Edits to a minibinder against the XisI protein

The target was the XisI protein from Cyanophyceae.

Target sequence: MDELEQYRTIIKTLLSEFTTRQYANPDILELQNKTVFDTTQDHYVVMSDGWKKNGSRMHGCLMDIQIINGKVWIQLDGTEYGIALDLMEAGIPMLLIKNNLAILLSQFPIT

Starting binder sequence: MSITIQQAIDASAIEDEVHKKVLQNPEFGKKLAANKDSAEGFIEVLFEILKDEPKLKAKVDSDMAEIMIHFLFN

Computed backbone of the complex, before any changes:
């Protein structure tokens, strides 16, 4: 298994855990997490949905991870604990993982 | 470059706070990028950014600066 395919497997495995864990939120009825994986574009998403107590739809992205040019970009991490350490412990080198600061700095002027 | 798990935890904590500060003051981001080739210069900018965060500032040394430069700009 090449390294990139190993990283894809790690990402899919970790993100799939959000669909099997019980995430109770007393403010959201019928809370569900669902994965959307596009291995052609290396775009890995967890969507969260449910109903607020006032009857409006709760629907949003919980996790958004992309592989771009061999780097693992954590575009959105909706967890309080942070998923980057889980990715590293599963075998993705820290130097390949791009966090919020790396994303923000990549958007500043090219120097 | 290899790093320890503790270095990864410390770098992540520093980078989370720096992210908040750069959002509030984008000049900090420009200063960090301008010093990406000098650990000493990068440290000086980090000390400015973290002036009100002594626990995080205490974690900044030349090894941590080299780790962060590599991580953020490579």
């Amino acid at each position: 298994m090449d390294e990139l395919e190993q990283y894809r497997t790690i990402i899919k495995t970790l993100l799939s855990e959000f669909t099997t864990r019980q995430y109770a939120n007393p403010d959201i009825l019928e809370l569900q997490n669902k994965t959307v994986f596009d291995t052609t574009q290396d775009h890995y998403v967890v969507m969260s949905d449910g109903w607020k107590k006032n009857g409006s739809r709760m629907h949003g992205c919980l996790m958004d991870i992309q592989i771009i040019n061999g780097k693992v970009w954590i575009q959105l991490d909706g967890t309080e604990y942070g998923i980057a350490l889980d990715l590293m412990e599963a075998g993705i080198p820290m130097l390949l993982i791009k966090n919020n600061l790396a994303i923000l700095l990549s958007q500043f002027p090219i120097t | 470059m290899s790093i320890t798990i503790q270095q990864a935890i410390d770098a992540s904590a520093i980078e989370d706070e720096v992210h908040k500060k750069v959002l509030q003051n984008p000049e900090f981001g420009k200063k960090l990028a301008a010093n990406k080739d000098s650990a000493e210069g990068f440290i000086e900018v980090l000390f400015e950014i973290l002036k009100d965060e002594p626990k995080l500032k205490a974690k900044v040394d030349s090894d941590m600066a080299e780790i962060m430069i590599h991580f953020l700009f490579n």

All structures were computer models, and each effect on binding was predicted from those models rather than measured.

The first candidate carried G29V, in the binder's second helix, and was predicted to weaken binding. Gly29 had only grazed the target's Leu105 and Phe108, and with valine there the binder could not be placed reliably on the target. A branched side chain may have needed more room than this close approach allowed.

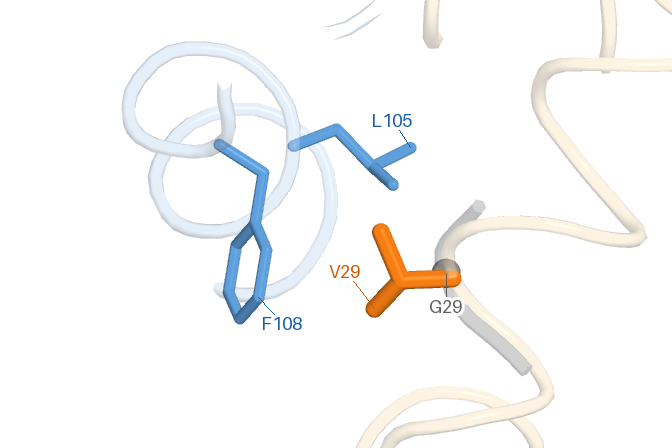
G29V is shown with target Leu105 and Phe108, with the old side chain in gray, the new one in orange and target residues in blue. Dashes in these pictures mark polar contacts in a single prediction; some don't hold up in repeat predictions, and the text doesn't count them.

Combining I3E, E15D and L72I was predicted to weaken binding greatly. In the parent sequence, Ile3 lay against target Met94, Glu15 hydrogen-bonded to target Asn99 and touched Leu101, and Leu72 sat against target Leu101, Ala102 and Leu105. No dependable model of the new complex emerged. A charge at a hydrophobic contact, a shorter hydrogen-bonding side chain and altered branching were all possible causes.

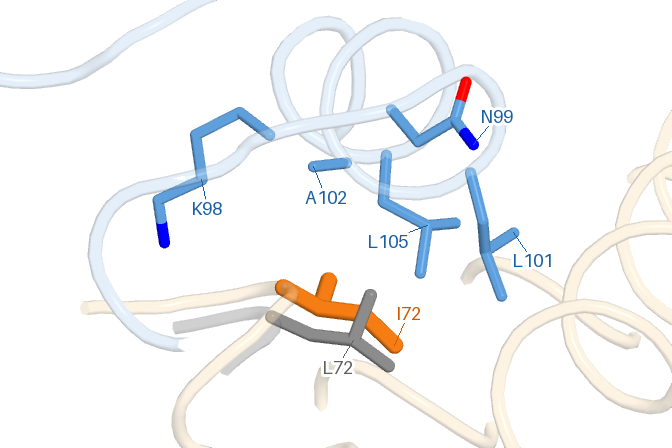
L72I is shown with target Lys98, Asn99, Leu101, Ala102 and Leu105.

Weaker binding was predicted for L23H, in the first helix. The binder's Leu23 had rested on target Leu104, whereas the candidate's position on the target was uncertain. A polar ring was probably a poorer partner for that leucine than another aliphatic side chain.

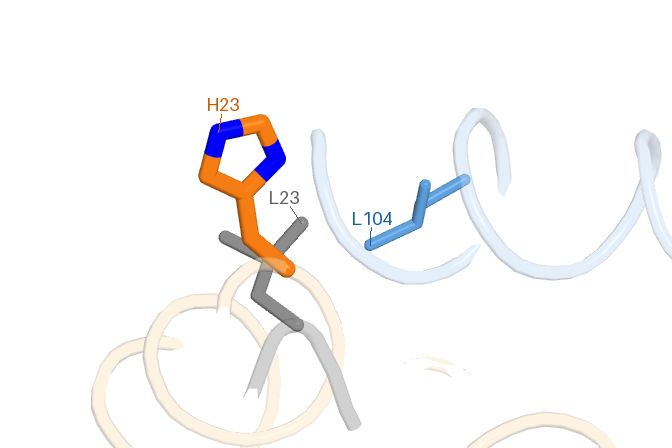
L23H is shown beside target Leu104.

The next candidate joined V22Y, L23M and L72S, and its predicted binding was much weaker. The binder's Val22 and Leu23 had both met target Leu104, with Val22 also reaching Phe108. Serine at binder position 72 would offer little to the hydrophobic patch that leucine had covered, but the new arrangement could not be modelled with confidence, and the loss could not be assigned to one edit.

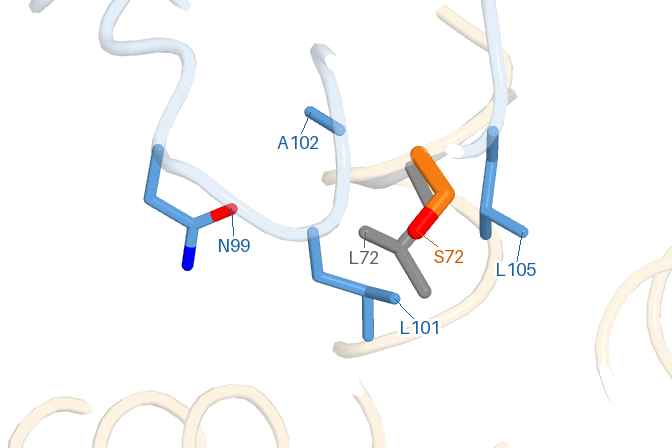
L72S is shown laid onto the parent sequence's pose, with target Asn99, Leu101, Ala102 and Leu105.

Together, V22F, K36R and F71Y were predicted to weaken binding. The binder's Phe71, in the fifth helix, had contacted target Met94, Leu95 and Asn99 and made a backbone hydrogen bond to Lys98, while the binder's loop residue Lys36 had no lasting partner on the target. Extra bulk at position 22 or 71 may have crowded the interface, although the model was too uncertain to show it.

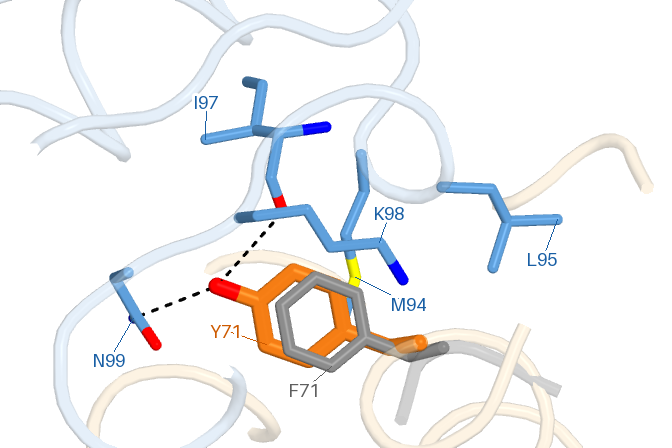
F71Y is shown with target Met94, Leu95, Ile97, Lys98 and Asn99.

A candidate with P26D, K30L and K36N was predicted to weaken binding sharply. In the parent sequence, Pro26 lay against target Phe108, Lys30 brushed the same ring, and Lys36 made no consistent contact. The new contacts could not be determined. Replacing proline with aspartate put a charge where a nonpolar ring had met the target, a plausible cost that was never tested alone.

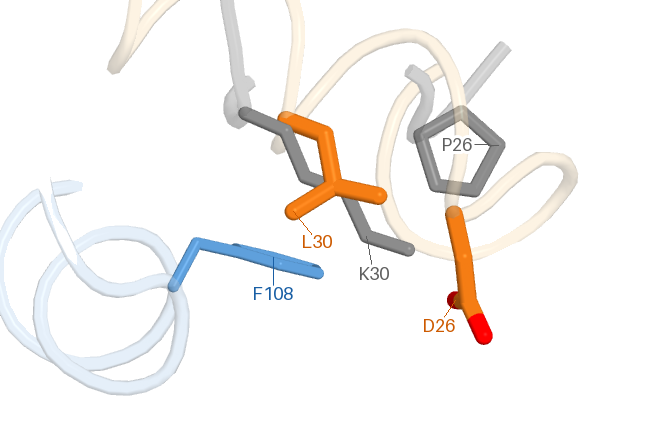
P26D and K30L are shown with target Phe108.

On its own, L23M was predicted to weaken binding. Methionine kept hydrophobic character where the binder's leucine had met target Leu104, yet the candidate had no well-defined bound arrangement. Taken with the histidine result, this suggested that leucine's shape mattered as well as its lack of polarity.

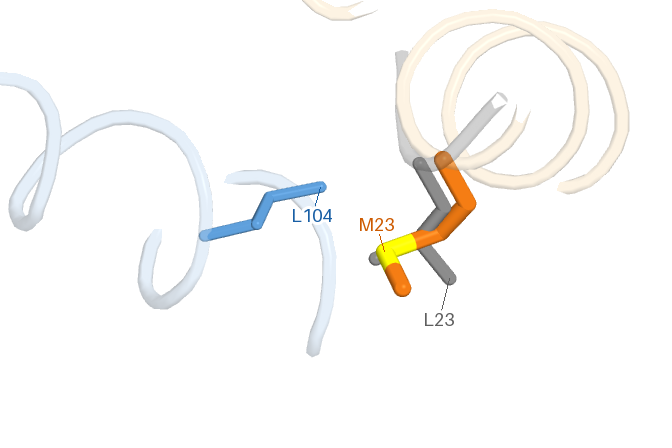
L23M is shown beside target Leu104.

With M1Q, H19L and I67F, predicted binding weakened considerably. The binder's Met1 had touched target Leu95, and its His19 had lain across target Asn100, Leu101 and Leu104. Its Ile67 had no stable contact. Losing the histidine's fit may have mattered, but without a trustworthy model or separate edits the cause stayed open.

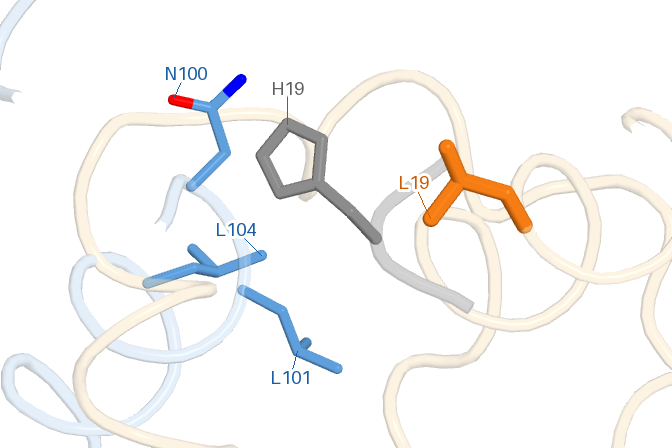
H19L is shown overlaid on the parent sequence's pose, with target Asn100, Leu101 and Leu104.

The single edit F71N was predicted to strengthen binding, and it entered the parent sequence. Asparagine kept the backbone hydrogen bond to target Lys98 but gave up the phenylalanine's contacts with Met94, Leu95 and Asn99. Meanwhile the binder's Ile67, a helical turn away, came to rest on target Met94. The smaller side chain may have let the fifth helix settle better against the target, which would mean that the aromatic ring had been an awkward fit despite its contacts.

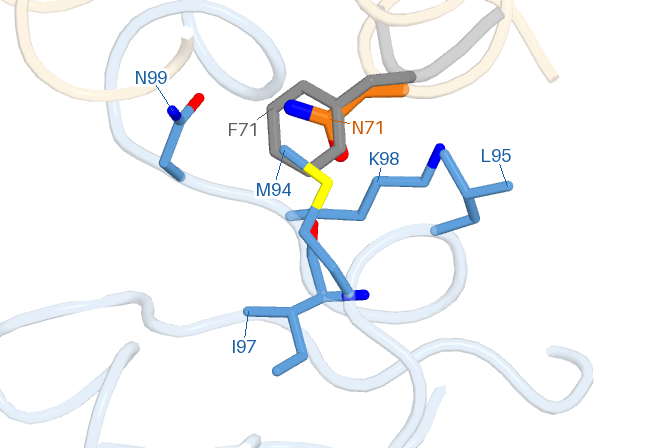
F71N is shown with target Met94, Leu95, Ile97, Lys98 and Asn99.

In the first helix, E15Q was predicted to strengthen binding greatly and was carried forward. Like the glutamate before it, Gln15 hydrogen-bonded to target Asn99 and lay against Leu101. The new contacts appeared at the binder's Asn71, which now hydrogen-bonded to the backbone of target Met94, Leu95 and Ile97. Glutamine has the reach of glutamate, but it is neutral and can donate hydrogen bonds as well as accept them. It may have been easier to bury at the interface, allowing Asn71 to line up with the target's backbone.

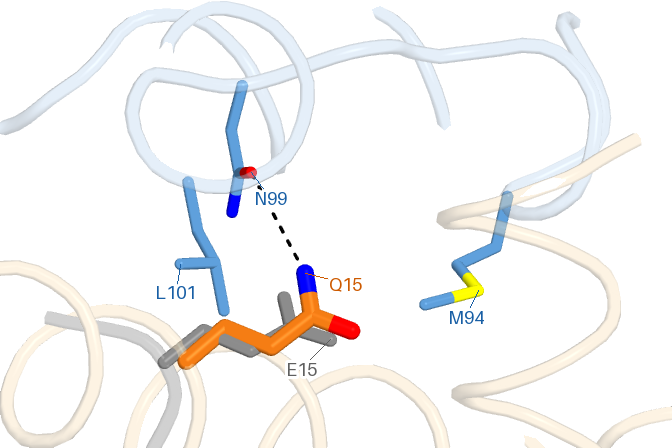
E15Q is shown with target Met94, Asn99 and Leu101.

The edit A33V, in the second helix, left predicted binding about the same, and the parent sequence stood. Ala33 had touched target Ile110, and valine reached both Ile110 and Leu105. Target Leu105 also gained a contact with the binder's Leu32 while losing one with its Leu72, so the gains and losses may have cancelled.

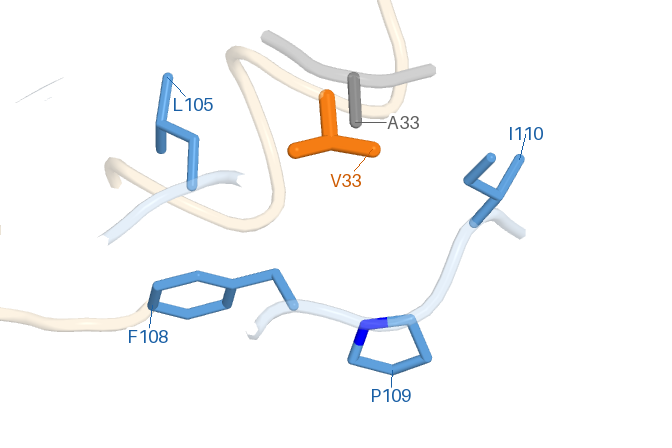
A33V is shown with target Leu105, Phe108, Pro109 and Ile110.

When S12L, K30R and A33V were made together, binding was predicted to strengthen, and all three joined the parent sequence. Ser12 had made no lasting contact, whereas Leu12 reached from the first helix to target Ala84 and Met88. Arg30 lay against target Phe108, as lysine had. Val33 met target Leu105 in place of alanine's contact with Ile110, and Leu105 again exchanged the binder's Leu72 for its Leu32. Since A33V alone had made little difference, the added hydrophobic coverage from Leu12 was an appealing explanation, but its effect was not separated from that of K30R or of the combination.

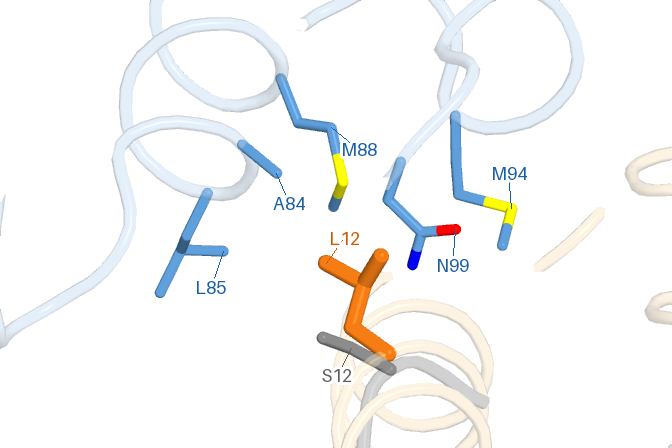
S12L is shown with target Ala84, Leu85, Met88, Met94 and Asn99.

The G29L candidate was predicted to weaken binding. Where glycine had scarcely reached the target, leucine contacted its Leu104, Leu105 and Phe108, and the binder's Leu12, Val33 and Leu72 gained contacts too. However, the binder's Val22 lost target Leu104 and Phe108, and its Gln15 lost the hydrogen bond to target Asn99. In keeping with the valine result, bulk at position 29 seemed to disturb the fit, here adding contacts at the expense of more useful ones.

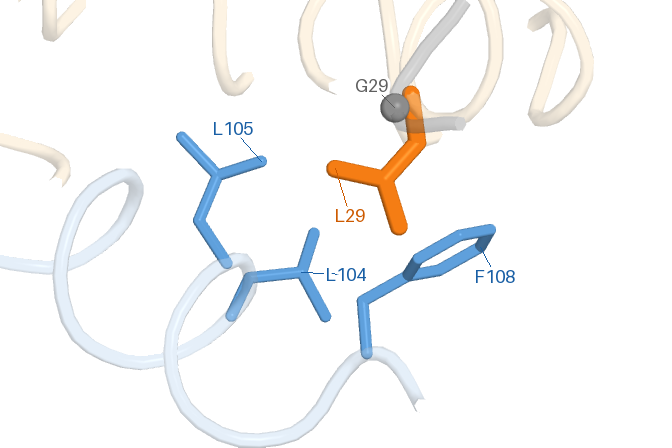
G29L is shown with target Leu104, Leu105 and Phe108.

Predicted binding was essentially unchanged by V33M, which was not kept. Valine had sat against target Leu105, while methionine only skimmed Leu105, Phe108 and Pro109, and the binder's Leu32 lost its contact with Leu105. The similar results for alanine, valine and methionine suggested that little depended on this position.

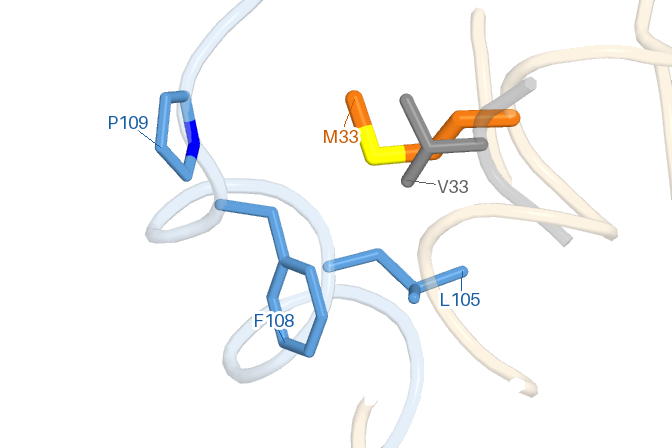
V33M is shown with target Leu105, Phe108 and Pro109.

For Q15I, the prediction was a large weakening of binding. Isoleucine preserved the contact with target Leu101 but could not hydrogen-bond to Asn99, and the binder's Asn71 also lost its bond to the backbone of target Leu95. Hydrophobic contact alone was apparently not enough. Glutamate had offered the hydrogen bond with a charge, and isoleucine offered neutrality without the bond, so glutamine's advantage probably lay in being both polar and uncharged.

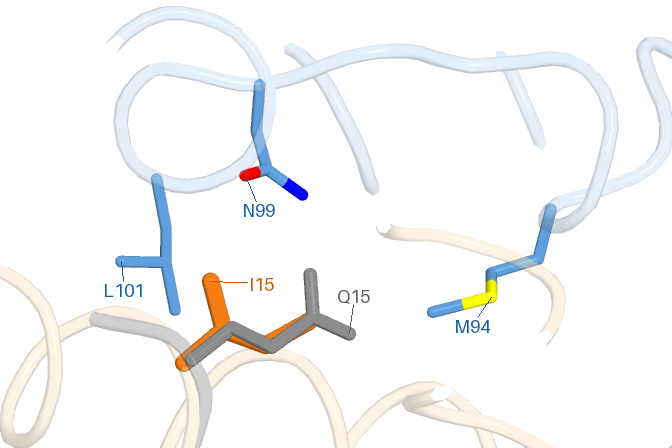
Q15I is shown with target Met94, Asn99 and Leu101.

The edits H19E, L23Q and N74S were jointly predicted to weaken binding. Glu19 retained the histidine's contacts with target Asn100 and Leu101 but no longer reached Leu104. Gln23 still touched target Leu104, and Ser74 kept the backbone hydrogen bonds that Asn74 had made to target Lys71 and Lys98. Thinner and more polar coverage of Leu104 was a likely cause, though no edit was isolated.

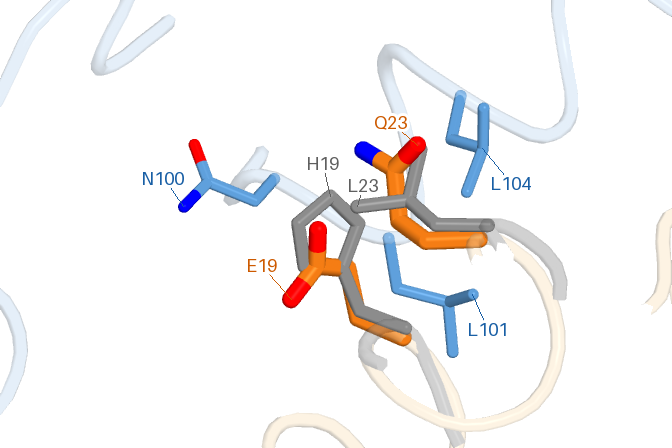
H19E and L23Q are shown with target Asn100, Leu101 and Leu104.

A candidate bearing L32S, L72W and N74E was predicted to weaken binding severely. In the parent sequence, Leu32 met target Leu105, Leu72 fitted against target Leu101 and Ala102, and Asn74 made backbone hydrogen bonds to target Lys71 and Lys98. No reliable complex was obtained. Serine may have removed useful hydrophobic surface, or tryptophan may have been too large. Any attraction between glutamate and the target's lysines was evidently not enough to compensate.

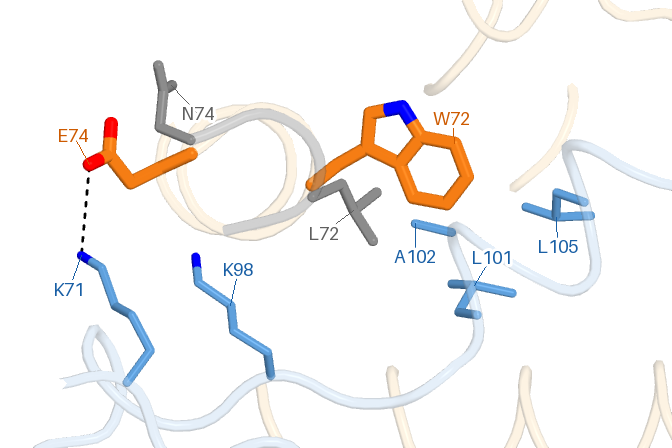
L72W and N74E are shown with target Lys71, Lys98, Leu101, Ala102 and Leu105.

The best design carried S12L, E15Q, K30R, A33V and F71N. Its interface was modelled with confidence, and it was predicted to bind much more strongly than the starting binder.

Final binder sequence: MSITIQQAIDALAIQDEVHKKVLQNPEFGRKLVANKDSAEGFIEVLFEILKDEPKLKAKVDSDMAEIMIHNLFN

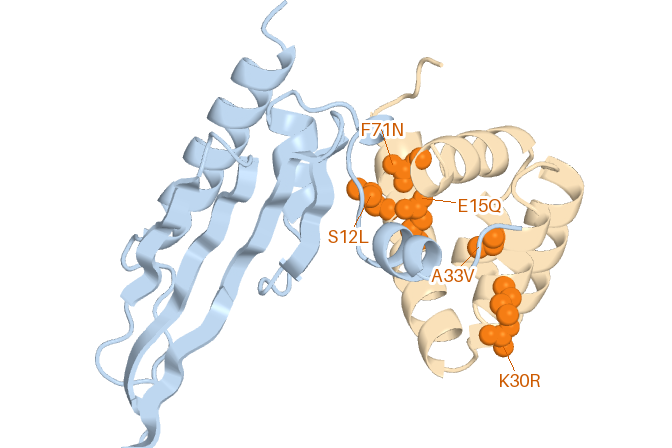
The whole final complex is shown with the target in pale blue, the binder in pale orange and the side chains that differ from the start as orange spheres.

The predictions favored a binder with neutral amides at positions 15 and 71, set among closely fitted hydrophobic contacts. Gln15 bonded to target Asn99, and Asn71 to the backbone of target Met94, Leu95 and Ile97. These choices had the clearest support, since each improved predicted binding as a single edit. Single edits also favored leucine at binder position 23, against target Leu104, and glycine at 29, beside target Leu105 and Phe108, while position 33 tolerated each nonpolar side chain tried. Evidence from combined edits was less direct, but it pointed toward Leu12 over target Ala84 and Met88, His19 and Val22 around target Leu104, Pro26 against target Phe108, and Leu72 against target Leu101 and Ala102.

The predictions argued against an acidic or purely hydrophobic side chain at binder position 15, an aromatic ring at 71, added bulk at 29 and the replacement of Leu23. Every candidate that altered the binder's Leu72 was also predicted to bind far more weakly, although each carried other edits as well.